# Substitutions in a helical minibinder against PTS sugar transporter subunit IIA

The starting design is a 76-residue, three-helix minibinder that lays its first two helices against its target, a bacterial PTS sugar transporter subunit IIA. All structures and binding outcomes here are computed rather than measured, and may be mistaken.

Target: MQLSIRDLTKLLNAAESTISRWIKQRGLPAQHVGGQYRVNRAELLEWATANSVKVSLELFNHLEEDAETVPTLSGALEVGGIHYQLQDTNKDGALRALVQILPVPVGVDRDLLLRLFLAREASASTAIGDGIAIPHVRNPIVLHVTQPSVTLAFLSKPVDFGALDGKPVGILFSIISPTNRSHLQLLSRLSFALYDAKLRETVVRQAPREEIMRQVQRVEAGMNARPAGAERAAQ

Starting design: NDDDDAVLYDYYFASVVTALMKLIAKSDVGAEEEEKNAIYILSFIRFFEPYVSPDAIRHYSRAFLSLYRRKRRRRQ

Predicted structure:
Amino acid sequence: MQLSIRDLTKLLNAAESTISRWIKQRGLPAQHVGGQYRVNRAELLEWATANSVKVSLELFNHLEEDAETVPTLSGALEVGGIHYQLQDTNKDGALRALVQILPVPVGVDRDLLLRLFLAREASASTAIGDGIAIPHVRNPIVLHVTQPSVTLAFLSKPVDFGALDGKPVGILFSIISPTNRSHLQLLSRLSFALYDAKLRETVVRQAPREEIMRQVQRVEAGMNARPAGAERAAQ
Amino acid sequence: NDDDDAVLYDYYFASVVTALMKLIAKSDVGAEEEEKNAIYILSFIRFFEPYVSPDAIRHYSRAFLSLYRRKRRRRQ
Repeated sequence: MQLSIRDLTKLLNAAESTISRWIKQRGLPAQHVGGQYRVNRAELLEWATANSVKVSLELFNHLEEDAETVPTLSGALEVGGIHYQLQDTNKDGALRALVQILPVPVGVDRDLLLRLFLAREASASTAIGDGIAIPHVRNPIVLHVTQPSVTLAFLSKPVDFGALDGKPVGILFSIISPTNRSHLQLLSRLSFALYDAKLRETVVRQAPREEIMRQVQRVEAGMNARPAGAERAAQ
Repeated sequence: NDDDDAVLYDYYFASVVTALMKLIAKSDVGAEEEEKNAIYILSFIRFFEPYVSPDAIRHYSRAFLSLYRRKRRRRQ
């Protein structure tokens, strides 16, 4: 994906003259095409990271501009459901039990699915603290699902997931998505939602389904309230 | 197409981490809640390690730890 200098002013919150100087003097990678500079998005992100240049939340808001195809957390959670007292023995047993309840097509090999969950978990723990983990597969396209889902499962026995706070995990939020884009959108929305102290407290005490859904809907309503550039104008 | 996925992961990671750090920077909470916030963001950074560039991981880890240390000093 190629970006113009004008695109960069929005993404980097910088004047065109500043962007041009970065190309000439700070090694911002650019191609000169048809008298215009074009910057590859991947190279921009790598350069910005290496040079401690902030990337605007404008790109995050652009994902919200596709909202007609963006899954909602509440809608995805209705599909995946909220499950209490999921029987488990250890981390592998907990993931096995989770995989049995995931809303995947009948033809999906659940033993293979379990191996994919285990492989993703082995590469880096999905535990996020407070007894919560977000198990998922690395490449969701292989599942061939048609709609996104989030499955919330409360384990009967908390188990070690290698959490940074040392707490055993008793709460699983599992994401199933038809595309990498919807996967990242759900993951992002879930990550913002679980930062909310009320929602987190409600989930930690394993509240009734309707109470959890109210808190998810409340938090998500706050995300969908898109100010006309107010958050992007913060500089 | 694997290259496109890598770029998407780096972008989402940077966007979410930056937004969470902004929220944490504005918060005025006690030391215990600040530690929970630190665990949350560092766990999220680790969550993304298999998908994102090592430079992005190092950059945002350092940025957050600097923010966290600054907030703890102000409290002491």

On binder helix 1, Tyr11 rests against target Leu45, Phe60 and Leu63. Binder Leu8, Tyr9 and Tyr12 gather around target Leu184, while binder Leu20 and Leu23 cover target Phe192 and Tyr195. Helix 2 places Tyr40 and Phe44 by target Ser191, and Phe47 by target Thr126 and Leu187. Each design is compared with the working design, the best so far.

## Tyr11→Thr

Threonine at binder position 11 comes out behind in the prediction. It keeps none of the tyrosine's contacts with target Leu45, Phe60 and Leu63, probably because it is too short to reach this hydrophobic patch. New contacts from binder Phe48 to target Leu184 and binder Pro50 to target Arg120 do not compensate.

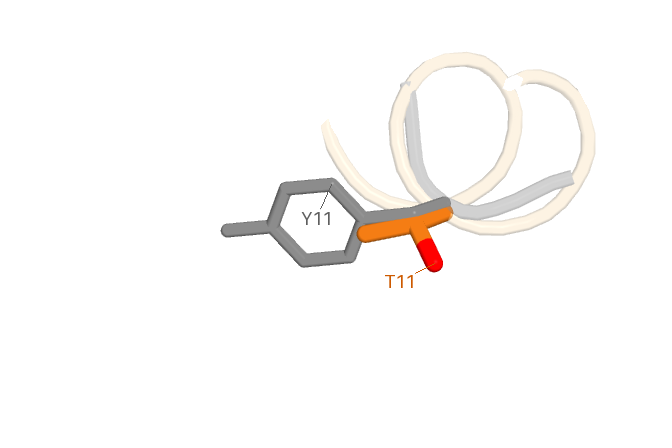
Tyr11→Thr, with the old binder overlaid on the new pose, the old side chain gray and the new one orange; target residues, blue in other close-ups, are too distant to appear. The close-ups each come from a single predicted structure, whose polar contacts are dashed; only those that persist from model to model count as bonds in the text.

## Tyr11→His

With histidine at the same position, predicted binding is reduced. Its smaller, more polar ring only grazes the target residues that tyrosine covers. Together with threonine, this suggests that the patch needs a large nonpolar surface.

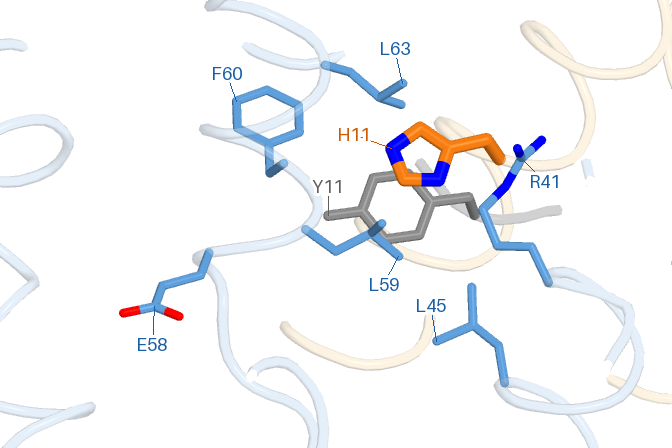
Tyr11→His beside target Leu45, Phe60 and Leu63.

## Asp5→Ser

Serine in place of binder Asp5 ranks about level. The aspartate's hydrogen bond to target Asn180 gives way to a faint contact, and the binder settles differently, so that bond appears dispensable.

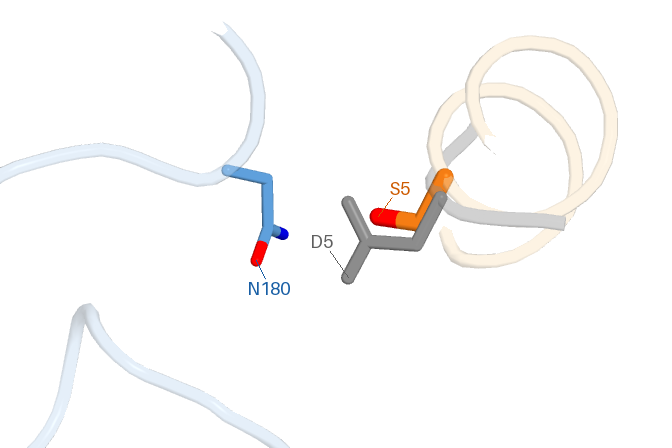
Asp5→Ser near target Asn180, with the old binder overlaid on the new pose.

## Glu33→Asp

Shortening binder Glu33 to aspartate leaves predicted binding essentially unchanged. This helix 2 residue keeps its charge but loses its salt bridge with target Arg200. Either the bridge contributes little, or a new hydrogen bond from binder Tyr9 to the backbone of target Arg138 offsets the loss.

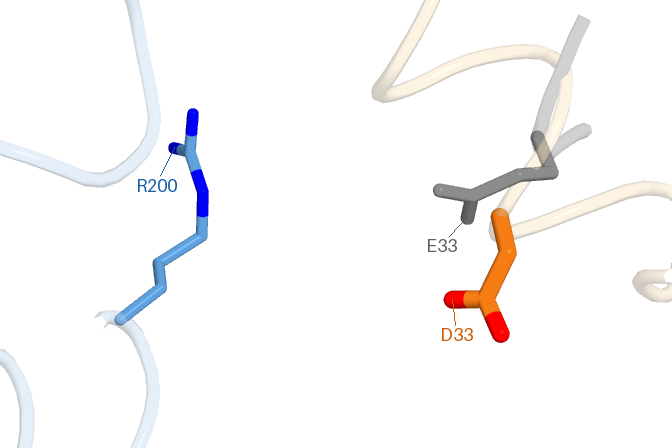
Glu33→Asp and target Arg200.

## Tyr9→Thr

Computed binding goes down when binder Tyr9 becomes threonine. Both side chains touch target Leu184. Binder Asp5 loses its hydrogen bond to target Asn180, but Asp5→Ser gives that up without evident cost. The smaller side chain may bury less surface, though the contacts do not settle the cause.

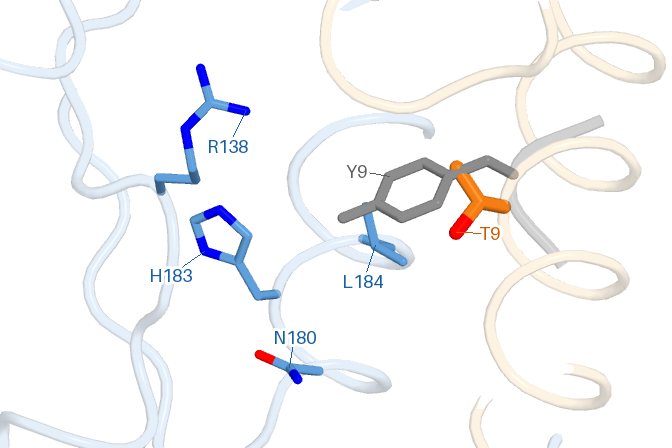
Tyr9→Thr among target Arg138, Asn180, His183 and Leu184.

## Tyr40→Phe

The design with phenylalanine at binder position 40 ranks lower. The ring still lies against target Ile128, Leu194 and Tyr195, but its contact with target Ser191 disappears, including a hydrogen bond to that residue's backbone. The missing hydroxyl is the likely cause, and a new contact between binder His59 and target Glu46 does not make up for it.

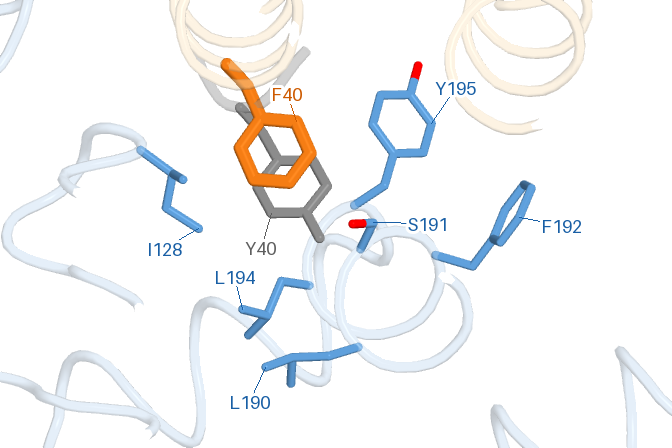
Tyr40→Phe with target Ile128, Ser191, Leu194 and Tyr195.

## Asp5→Ile

Isoleucine at binder position 5 makes little difference to the prediction. It leans against target Asn180 where aspartate forms a hydrogen bond, again suggesting that neither the charge nor the bond is needed.

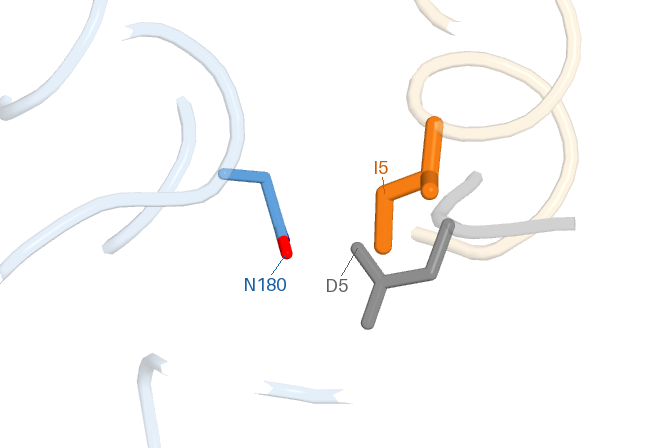
Asp5→Ile next to target Asn180.

## Phe47→Leu

Replacing binder Phe47 with leucine improves predicted binding. Leucine retains the contacts with target Thr126 and Leu187 and the main-chain hydrogen bond to target Arg120, while giving up target Ile134 and His136. Binder Pro50 also comes against that arginine. A smaller, more flexible hydrophobic side chain may fit this site more comfortably. Leu47 enters the working design.

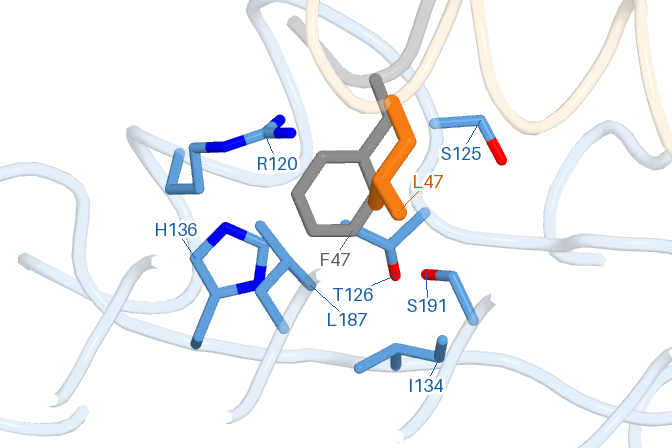
Phe47→Leu amid target Arg120, Thr126, Ile134, His136 and Leu187.

## Phe44→Val

Valine at binder position 44 comes out far ahead in the prediction. Like phenylalanine, it touches target Ser191, so the local contacts do not explain the gain. The binder does reposition, and one reading is that removing a bulky ring lets helix 2 seat better. Val44 is carried forward with Leu47.

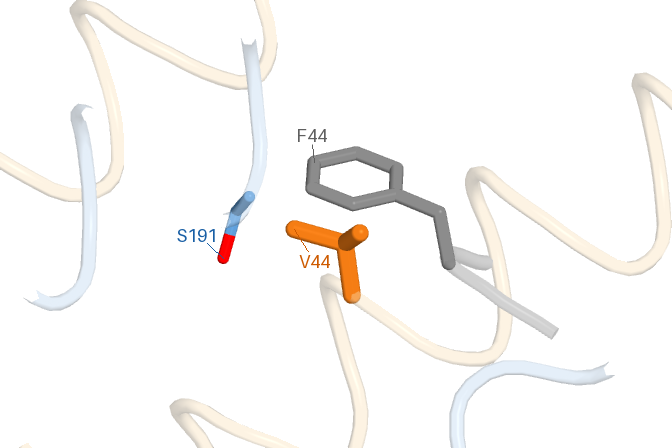
Phe44→Val beside target Ser191.

## Lys22→Gln

With glutamine replacing binder Lys22, the design is about as likely to bind, by the model. The lysine, on helix 1, has no lasting partner, whereas glutamine meets target Lys54 and Val55 and hydrogen-bonds to the latter's backbone. The binder moves, bringing its Tyr9, Tyr11 and Ala19 to target Arg138, Arg41 and Phe60, respectively, for no net benefit.

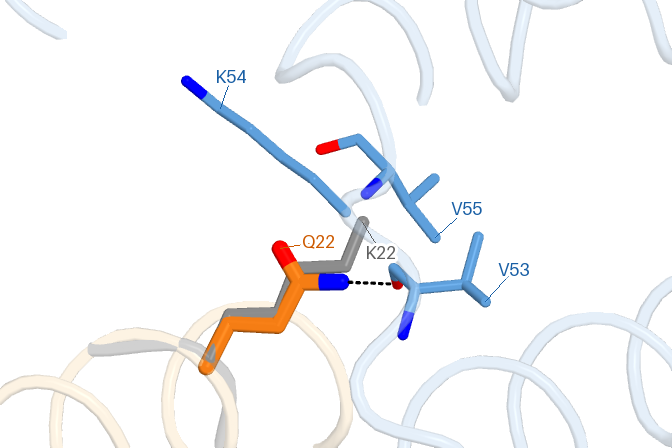
Lys22→Gln near target Val53, Lys54 and Val55, with the old binder overlaid on the new pose.

## Lys22→His

Histidine at that position also ranks about level. It reaches target Leu45 and Val55 as the binder repositions, and binder Tyr11 gains contact with target Leu63. Both substitutions may simply trade one arrangement for a comparable one. Lys22 stays.

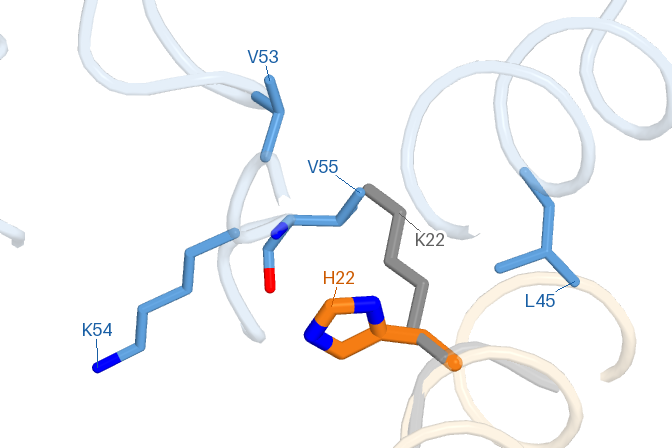
Lys22→His near target Leu45 and Val55, with the old binder overlaid on the new pose.

## Asp5→Ser alongside Val44 and Leu47

In the current working design, serine at position 5 again leaves computed binding about where it was. A hydrogen bond and close contact with target Asn180 dwindle to a glancing touch, so the position's tolerance holds in this background too.

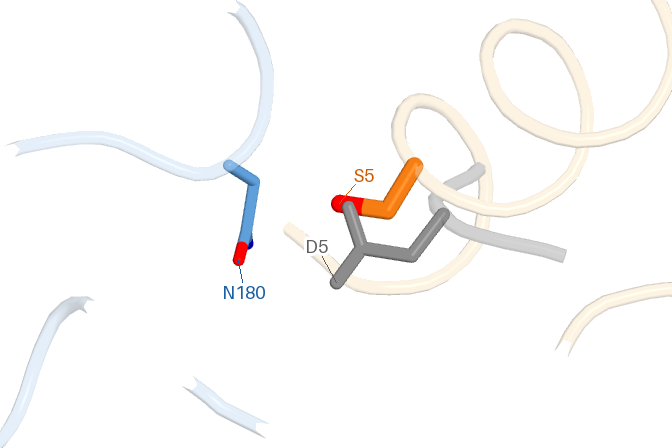
Asp5→Ser and target Asn180.

## Pro50→Gln

Changing binder Pro50 to glutamine has no clear effect on predicted binding. This helix 2 position keeps its contact with target Arg120 and its main-chain hydrogen bond to target Arg138, and exchanges contact with target Ala124 for a hydrogen bond to target Ser123. Target Leu184 gains binder Phe48 but loses binder Leu8, and binder Tyr12 loses a hydrogen bond to target Arg181. The changes plausibly cancel.

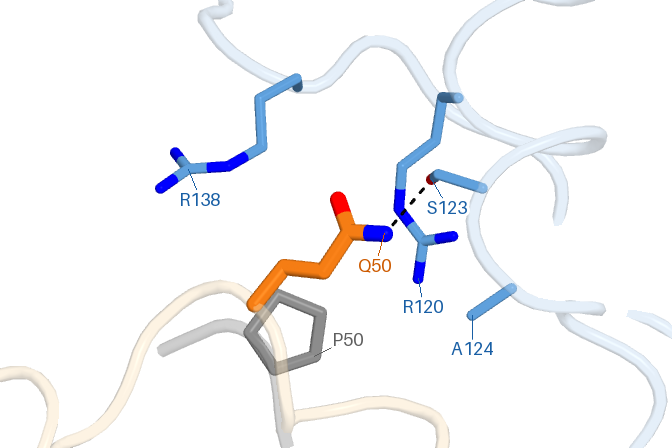
Pro50→Gln with target Arg120, Ser123, Ala124 and Arg138.

## Ala14→Ile

Isoleucine in place of binder Ala14 roughly ties with the working design. It extends from helix 1 to target Leu45, where alanine has no stable contact, and binder Tyr9 gains a hydrogen bond to target Arg138. The contacts leave it unclear why this brings no advantage.

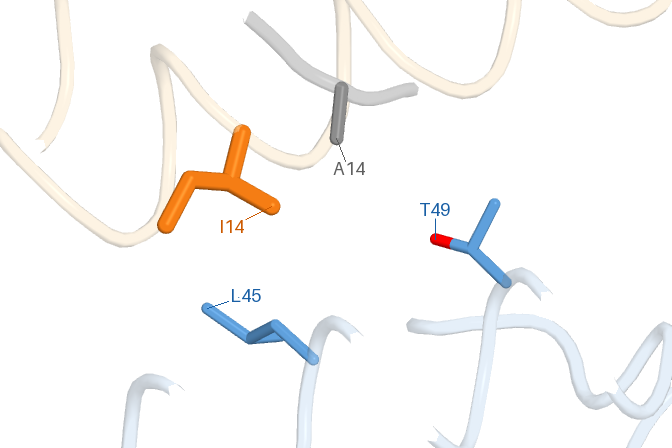
Ala14→Ile beside target Leu45 and Thr49.

## Asp10→Tyr

Computed binding goes up with tyrosine at binder position 10. Aspartate touches target Thr49, while tyrosine reaches target Leu45, Phe60 and Ala233. An aromatic ring probably suits this nonpolar surface better than a carboxylate does. Nearby on helix 1, Asp3 gains a hydrogen bond to target Asn40, and Val7 meets target Arg41. Tyr10 joins the working design.

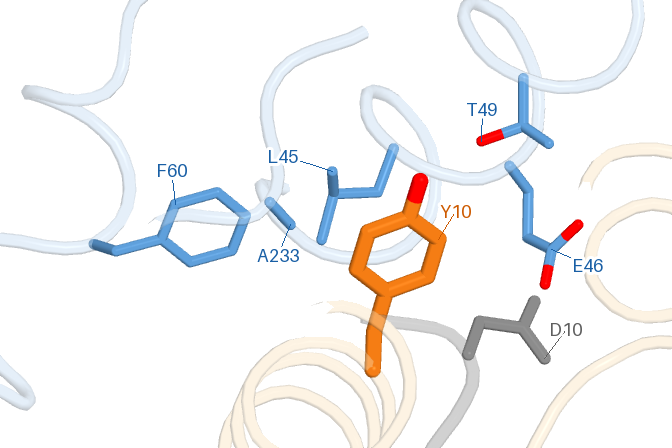
Asp10→Tyr with target Leu45, Thr49, Phe60 and Ala233.

## Ala56→Tyr

Tyrosine replacing binder Ala56, on helix 3, leaves predicted binding much the same. Alanine only brushes target Thr49, whereas tyrosine lies against target Leu45, Glu46 and Thr49 and hydrogen-bonds to the glutamate's backbone. Losses elsewhere may offset this: binder Tyr9 lets go of target Arg138, and binder Asp3 sits less snugly against target Asn40. Ala56 stays.

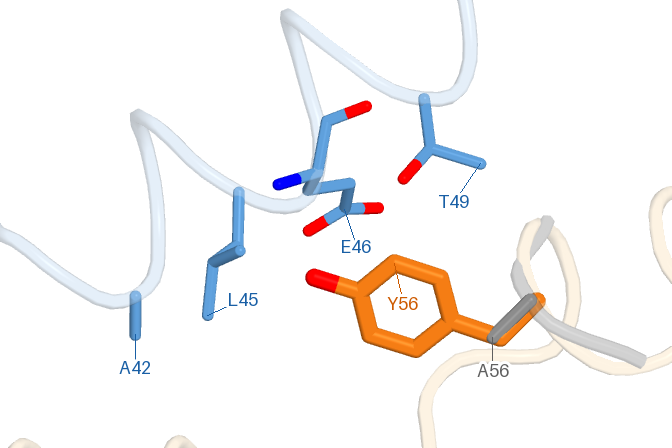
Ala56→Tyr beside target Ala42, Leu45, Glu46 and Thr49.

## Asp10→Tyr, Phe44→Val and Phe47→Leu together

The best design overall carries these three substitutions. It ranks far higher than the start, and its interface is predicted with confidence.

Final design: NDDDDAVLYYYYFASVVTALMKLIAKSDVGAEEEEKNAIYILSVIRLFEPYVSPDAIRHYSRAFLSLYRRKRRRRQ

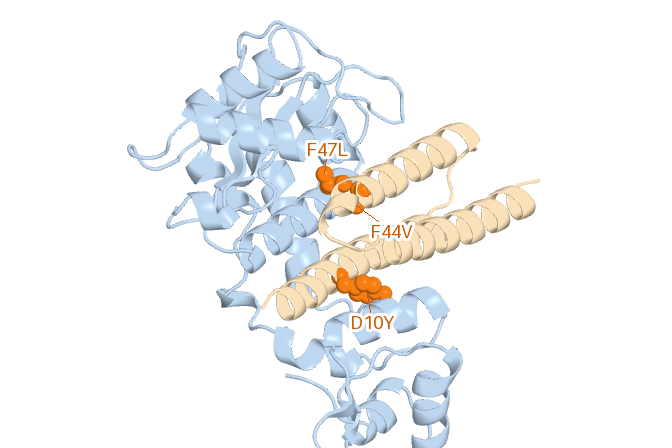
The whole final complex, with the target pale blue, the binder pale orange and the side chains that differ from the start as orange spheres.

## What this target wants from a binder

On helix 1, the predictions favor large aromatic side chains: Tyr10 and Tyr11 over the patch formed by target Leu45, Phe60 and Leu63, and Tyr9 by target Leu184 and Arg138. Binder Leu20 and Leu23 still cover target Phe192 and Tyr195, although no substitution tests them.

On helix 2, they favor tyrosine at position 40, with its hydrogen bond to the backbone of target Ser191, followed by modest aliphatic side chains: valine at 44 and leucine at 47.

The choices to avoid, by the model, are threonine at binder position 9, threonine or histidine at 11, and phenylalanine at 40, 44 or 47. Binder positions 5, 14, 22, 33, 50 and 56 tolerate the substitutions tried without benefiting, even where contacts are added, so a new contact is best judged together with what moves or is lost elsewhere.